User: The target is a DUF6898 domain-containing protein from Rhodospirillaceae, possibly just one domain of it: MARHQDPQPDTVLFEFVYQGAFVRVSAIDPQTNTEVRMVGDPNLSRESLKAAALRKLIWVMRRDGKLR

The starting binder is a nanobody: QVQLQESGGGLVQPGGSLRLSCAASGSVFSIFLRGWYRQAPGKQRELVAAINIRGATSYADSVKGRFTISRDNAKNTVYLQMNSLKPEDTAVYYCTAIDLPRDKTYWGQGTQVTVSS

A model of the two together, with the target as the first chain:
Amino acid sequence: MARHQDPQPDTVLFEFVYQGAFVRVSAIDPQTNTEVRMVGDPNLSRESLKAAALRKLIWVMRRDGKLR
Amino acid sequence: QVQLQESGGGLVQPGGSLRLSCAASGSVFSIFLRGWYRQAPGKQRELVAAINIRGATSYADSVKGRFTISRDNAKNTVYLQMNSLKPEDTAVYYCTAIDLPRDKTYWGQGTQVTVSS
């Protein structure tokens, strides 16, 4: 399995779906097609939401042996 | 640790009403997202309603106008008022609490709601 460098914020695809009480945040690494989803506080900045989703993405990619 | 306990389920005729309660104990903070999911036999679990610390809500389209989620922070309890019940609402209802910063979801054990003539 090919191993990659840690994904950087500017290379990760983020999606935000606001649903009243919460926001669904998706982060996708396009090199490995790894996708994670989380639920976030809609009052947080997009920067804070991206940071949280990126941390989850890195954790999942490391668990799955995709990172150097 | 967090425990969630549902109550208020039962058998009701179509058009009737039920009020579900979800009491939380342990380390459940007011900032957790509180909600209800349901699962009917042979179907996937679906979100029914959610309420956040600021009182903003969300509902599944199938229950809008009939169901109301509310909270009592002093009792650490959320409620689901279910009006105009239909047979399609028959399911096990689970309350949830989501620790958003930690991306951790806590589930109750579920309470059965049966809508039948």

Where do they meet?

Reply: Mainly along the target's strands and loops. With each chain numbered sequentially, binder L33, L47 and A50 gather around target F22, while N52 and S58 in CDR2 hydrogen-bond to the backbone of target A21 and Q19, respectively. L100 in CDR3 lies across target V39, G40 and D41. Salt bridges join binder R54 to target D41 and binder D103 to target K56. All structures and binding changes here are computed, not measured.

User: Estimate whether S58→Y improves, impairs, or maintains binding.

Reply: It is predicted to impair binding severely. Serine hydrogen-bonds to the backbone of target Q19, whereas the tyrosine mutant has no reliable bound pose. The ring may be too bulky for this close approach.

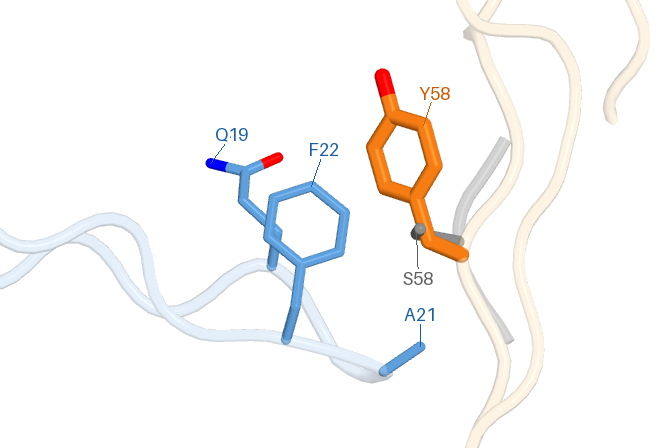
S58→Y near target Q19, A21 and F22, with the old side chain gray, the new one orange and target residues blue. Only one of the repeated predictions is pictured each time, with dashes for its possible hydrogen bonds; the text counts only contacts that most of the models share.

User: Weaker or stronger: the binder with I98→T?

Reply: Neither, by prediction. Neither side chain steadily touches the target from this CDR3 position, so there may be little to lose. The starting sequence remains the working design.

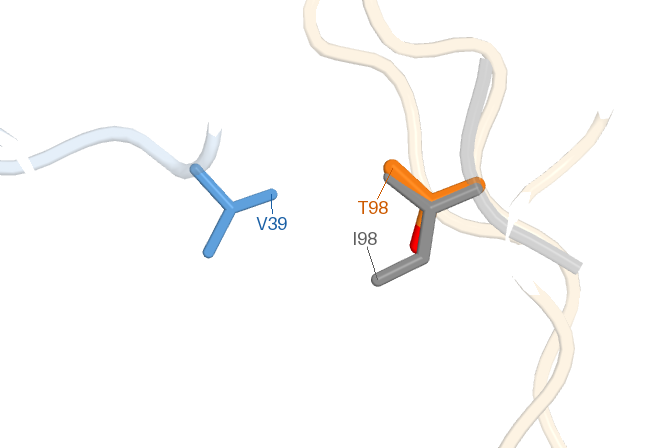
I98→T beside target V39.

User: Say what A50→I, T57→L and L100→F together do to the interaction.

Reply: They loosen the modelled interaction greatly. Originally, A50 rests against target F22, T57 grazes target Q19 to A21, and L100 covers target V39 to D41. The mutant cannot be placed with confidence. All three side chains grow, which suggests crowding, but none can be singled out.

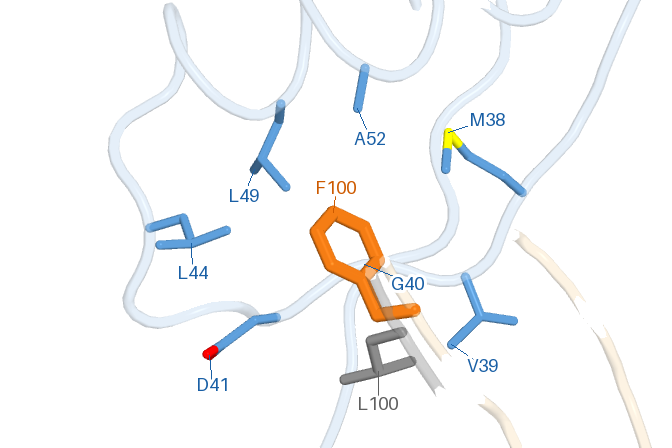
L100→F among target M38 to D41, L44, L49 and A52.

User: Can you tell me whether R102→S damages the interface?

Reply: No, predicted binding benefits greatly, and this mutant becomes the working design. Neither residue makes a steady contact from this CDR3 position, but the surroundings shift. Binder F32 now meets target D41 and P42, and I98 meets target V39, while A50 eases off target F22 and L100 leaves target V39. Removing a long, charged side chain may let the loops settle better, though no direct contact explains the gain.

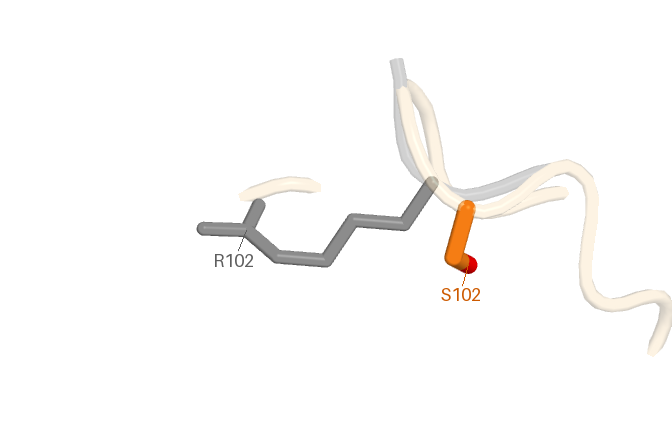
R102→S, with no target residue close enough to draw.

User: Does R54→G improve, impair, or maintain binding?

Reply: It is expected to impair binding badly. R54 in CDR2 pairs with target D41 and leans on target N43. Glycine does neither, and renewed contact between binder A50 and target F22 does not compensate. The acidic target loop probably favors a positive partner.

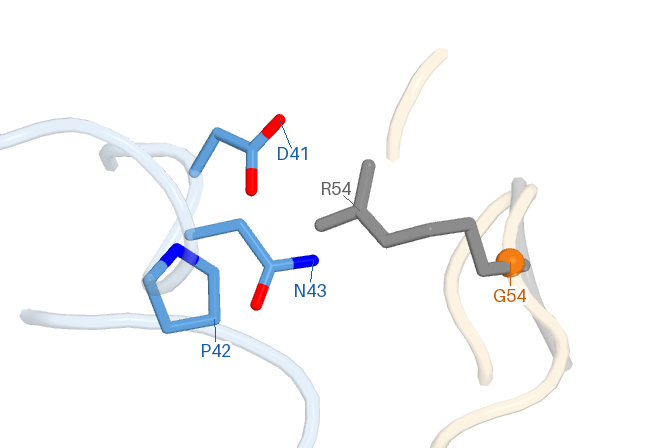
R54→G beside target D41, P42 and N43.

User: Is the binder weaker or stronger with I98→M?

Reply: Weaker, as modelled. Methionine touches target V39 just as isoleucine does, but binder D103 loses its contact with target M38 and its hydrogen bond to the V39 backbone. The longer, unbranched side chain may nudge CDR3 out of position.

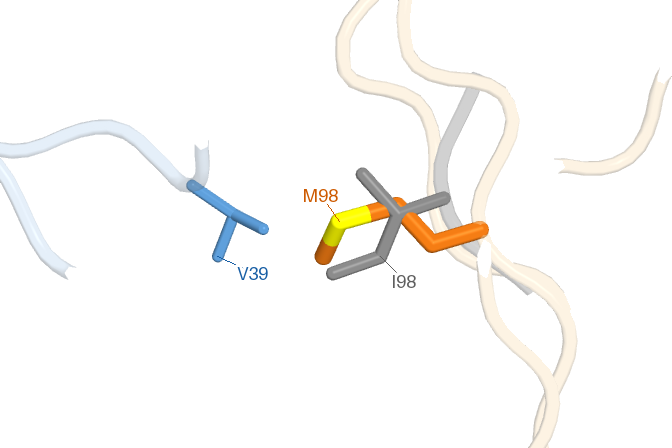
I98→M next to target V39.

User: Say what S58→D does to the interaction.

Reply: It loosens the predicted interaction sharply, leaving no dependable pose. Serine's hydroxyl can donate a hydrogen bond to the backbone of target Q19. Aspartate cannot, and its charge may sit poorly beside a backbone carbonyl.

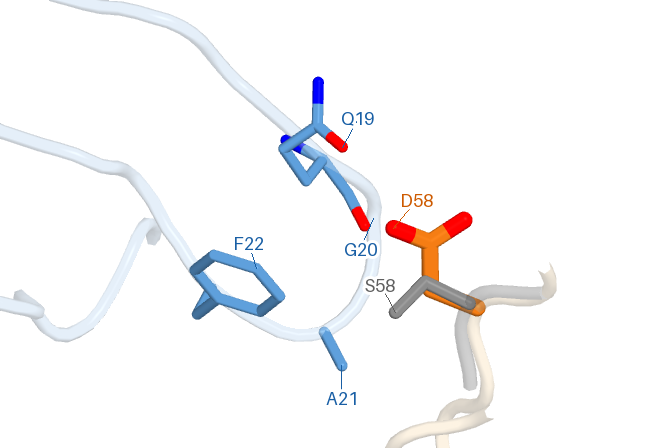
S58→D laid onto the earlier design's pose, near target Q19 to F22.

User: Do F32→Y, L33→V and D103→E together damage the interface?

Reply: Yes, computed binding suffers heavily. In the working design's CDR1, F32 touches target D41 and P42, and L33 touches target A21 and F22. In CDR3, D103 engages target M38, V39 and K56. No convincing pose emerges for the mutant. Each mutation is conservative, but they reshape three contact points at once, and their effects cannot be separated.

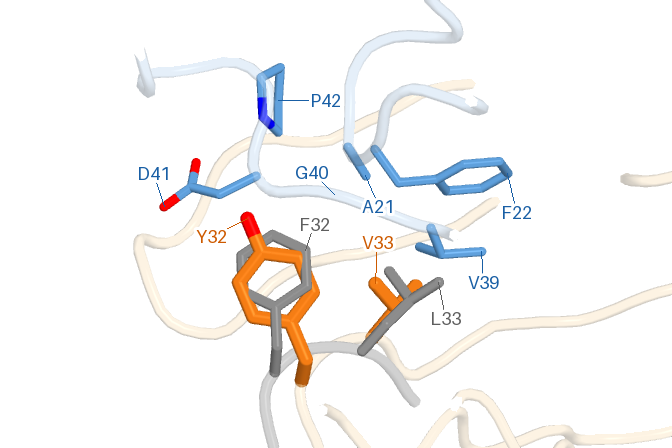
F32→Y and L33→V with target A21, F22 and V39 to P42.

User: Estimate how binding fares with A50→P.

Reply: It is predicted to be much impaired. A50, at the start of CDR2, only brushes target A21 and F22, yet the mutant has no trustworthy placement. Proline removes a backbone NH and restricts the chain, so it may distort the strand that supports CDR2.

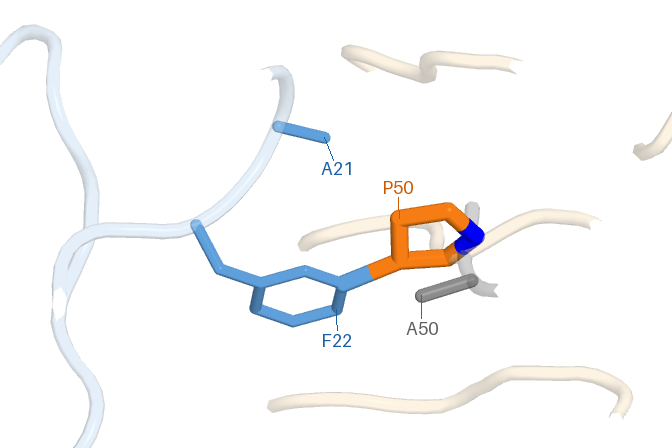
A50→P near target A21 and F22.

User: Weaker or stronger: the binder with S58→Y, I98→T and P101→F?

Reply: Much weaker, by prediction. Y58 lies against target Q19 and F22 but lacks serine's hydrogen bond, T98 gives up target V39, and neither proline nor phenylalanine at 101 in CDR3 holds a contact. Binder F32 trades target P42 for V39 and G40, and L100 loses target G40. S58→Y is a suspect, given its earlier result alone, but this mutant does not isolate it.

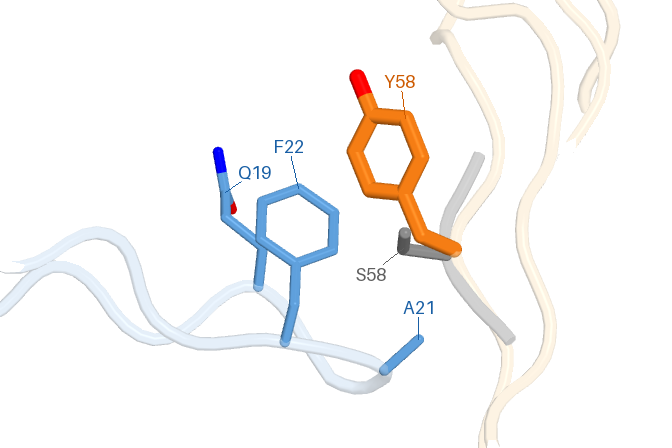
S58→Y alongside target Q19, A21 and F22.

User: What do R54→G, T57→V and D103→E do to the interaction?

Reply: They loosen it greatly in the model. G54 loses arginine's contacts with target D41 and N43, and binder I98 slips off target V39. Position 57 stays marginal, and E103 keeps aspartate's contacts with target M38, V39 and K56. The missing arginine could be explanation enough, since R54→G is also costly alone.

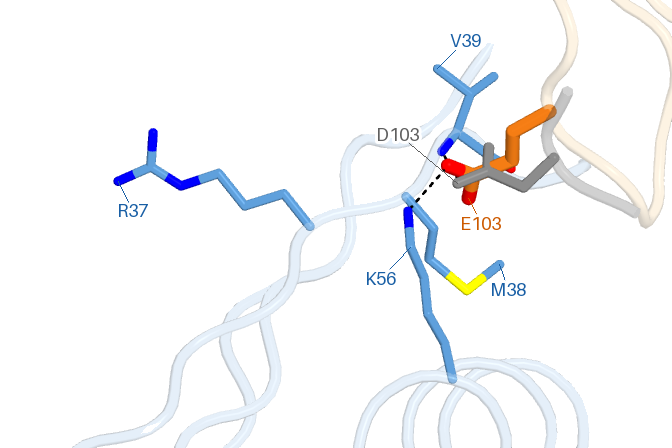
D103→E with target R37, M38, V39 and K56.

User: Would you be able to tell me whether R34→M damages the interface?

Reply: No, binding is expected to hold. Neither side chain at this CDR1 position engages the target steadily, so the charge seems dispensable. The working design keeps R34 and still carries only R102→S.

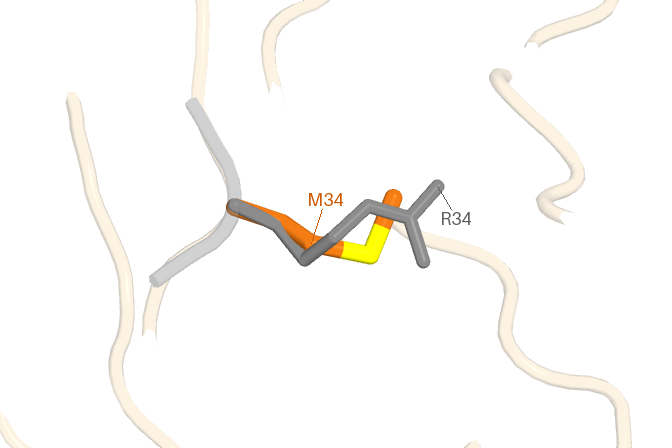
R34→M, with no target residue near enough to show.

User: Estimate whether R54→G, A56→L and K104→R improve, impair, or maintain binding.

Reply: They are predicted to impair it. The salt bridge to target D41 and the contact with target N43 vanish again. L56 in CDR2 skims target P42 as well as the G20 and A21 that alanine grazes, and position 104 in CDR3 has no steady contact either way. The loss is milder than with R54→G alone, so one or both companions may partly offset it.

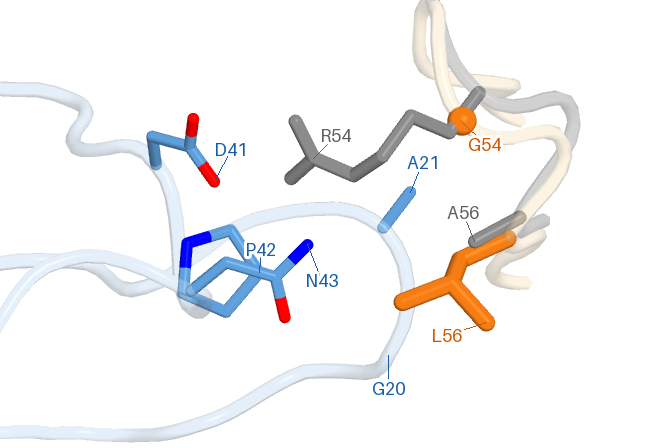
R54→G and A56→L near target G20, A21 and D41 to N43.

User: Weaker or stronger with A56→L, D99→E and P101→F?

Reply: Stronger, as computed, and all three join the working design. Where proline has no steady contact, F101 nestles against target M38, G40, L44 and A52, a largely nonpolar patch suited to an aromatic ring. The backbones of F101 and S102 hydrogen-bond to that of target V39, much as strands pair. Binder D103 lets go of target M38 and V39, and F32 exchanges target P42 for V39 and G40.

L56 only grazes the target, and position 99 in CDR3 has no steady contact before or after. The contacts therefore point to F101, but the gain belongs to the set, especially as F101 fails to engage when combined with Y58 and T98.

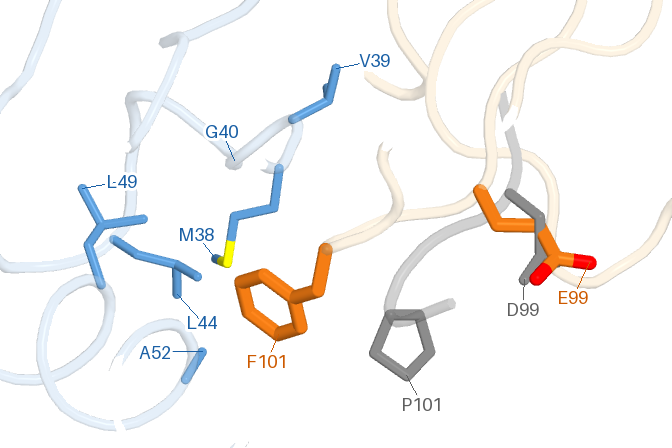
P101→F and D99→E near target M38, V39, G40, L44, L49 and A52, with the earlier binder laid onto the mutant's pose.

User: Say what F101→R does to the interaction.

Reply: It loosens the predicted interaction drastically. Arginine keeps none of phenylalanine's contacts, and the backbone bonds from binder 101 and 102 to target V39 disappear. F32 also leaves target V39 and G40, although A50 regains target F22 and L100 regains target V39. A charged side chain presumably suits the nonpolar patch poorly, which supports the idea that the ring anchors CDR3.

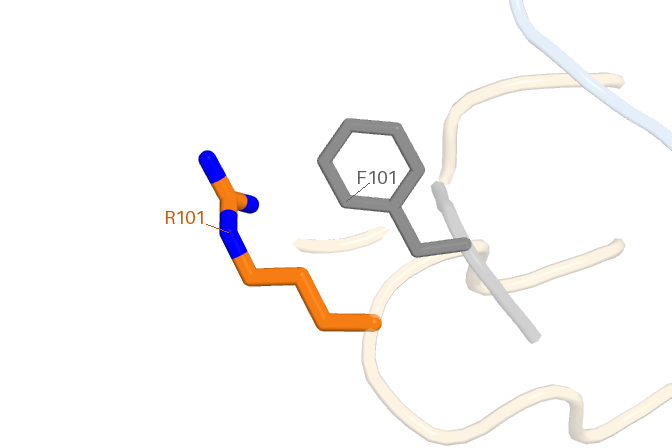
F101→R, with the earlier binder laid onto the mutant's pose and no target residue close enough to draw.

User: Can you tell me whether S58→N damages the interface?

Reply: No, modelled binding holds. Asparagine rests against target Q19 instead of bonding to its backbone, and binder A50 regains target F22. That hydrogen bond thus seems replaceable, and the trouble with tyrosine and aspartate in earlier designs is more plausibly bulk and charge. The working design keeps S58.

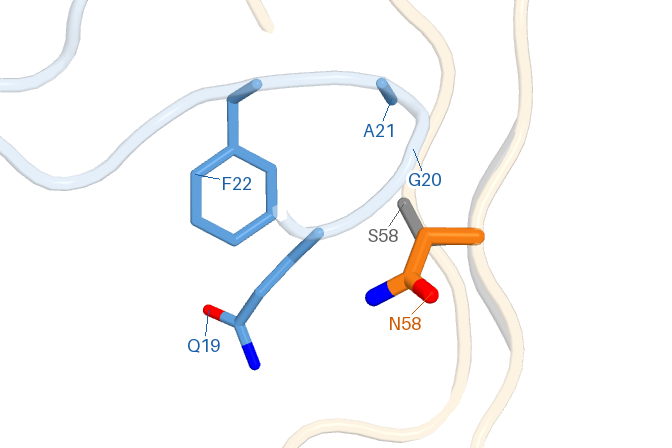
S58→N beside target Q19 to F22.

User: Which design comes out best overall?

Reply: The one with A56→L, D99→E, P101→F and R102→S. It has a confidently modelled interface and is predicted to bind far better than the start: QVQLQESGGGLVQPGGSLRLSCAASGSVFSIFLRGWYRQAPGKQRELVAAINIRGLTSYADSVKGRFTISRDNAKNTVYLQMNSLKPEDTAVYYCTAIELFSDKTYWGQGTQVTVSS

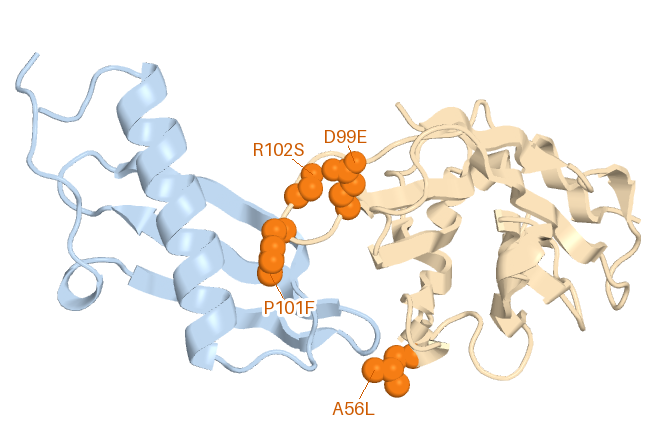
The final complex, with the target pale blue, the binder pale orange and the side chains changed from the start as orange spheres.

User: What does this target want from a binder?

Reply: The predictions favor a CDR3 whose backbone pairs with target V39, with an aromatic ring at 101 against target M38, G40, L44 and A52, and a small residue such as serine at 102. Nonpolar F32, I98 and L100 on the binder cover target V39 to D41, while L33 and L47 flank target F22. Polar anchors complete the site: arginine at 54 for target D41, an acidic residue at 103 for target K56, asparagine at 52 for the backbone of target A21, and a compact, neutral, polar residue at 58 beside target Q19.

They disfavor glycine at binder position 54, tyrosine or aspartate at 58, proline at 50, methionine at 98, and arginine at 101 or 102. Even conservative mutations can be costly when made together at several contact points, and a residue with no steady contact can still shape the predicted fit.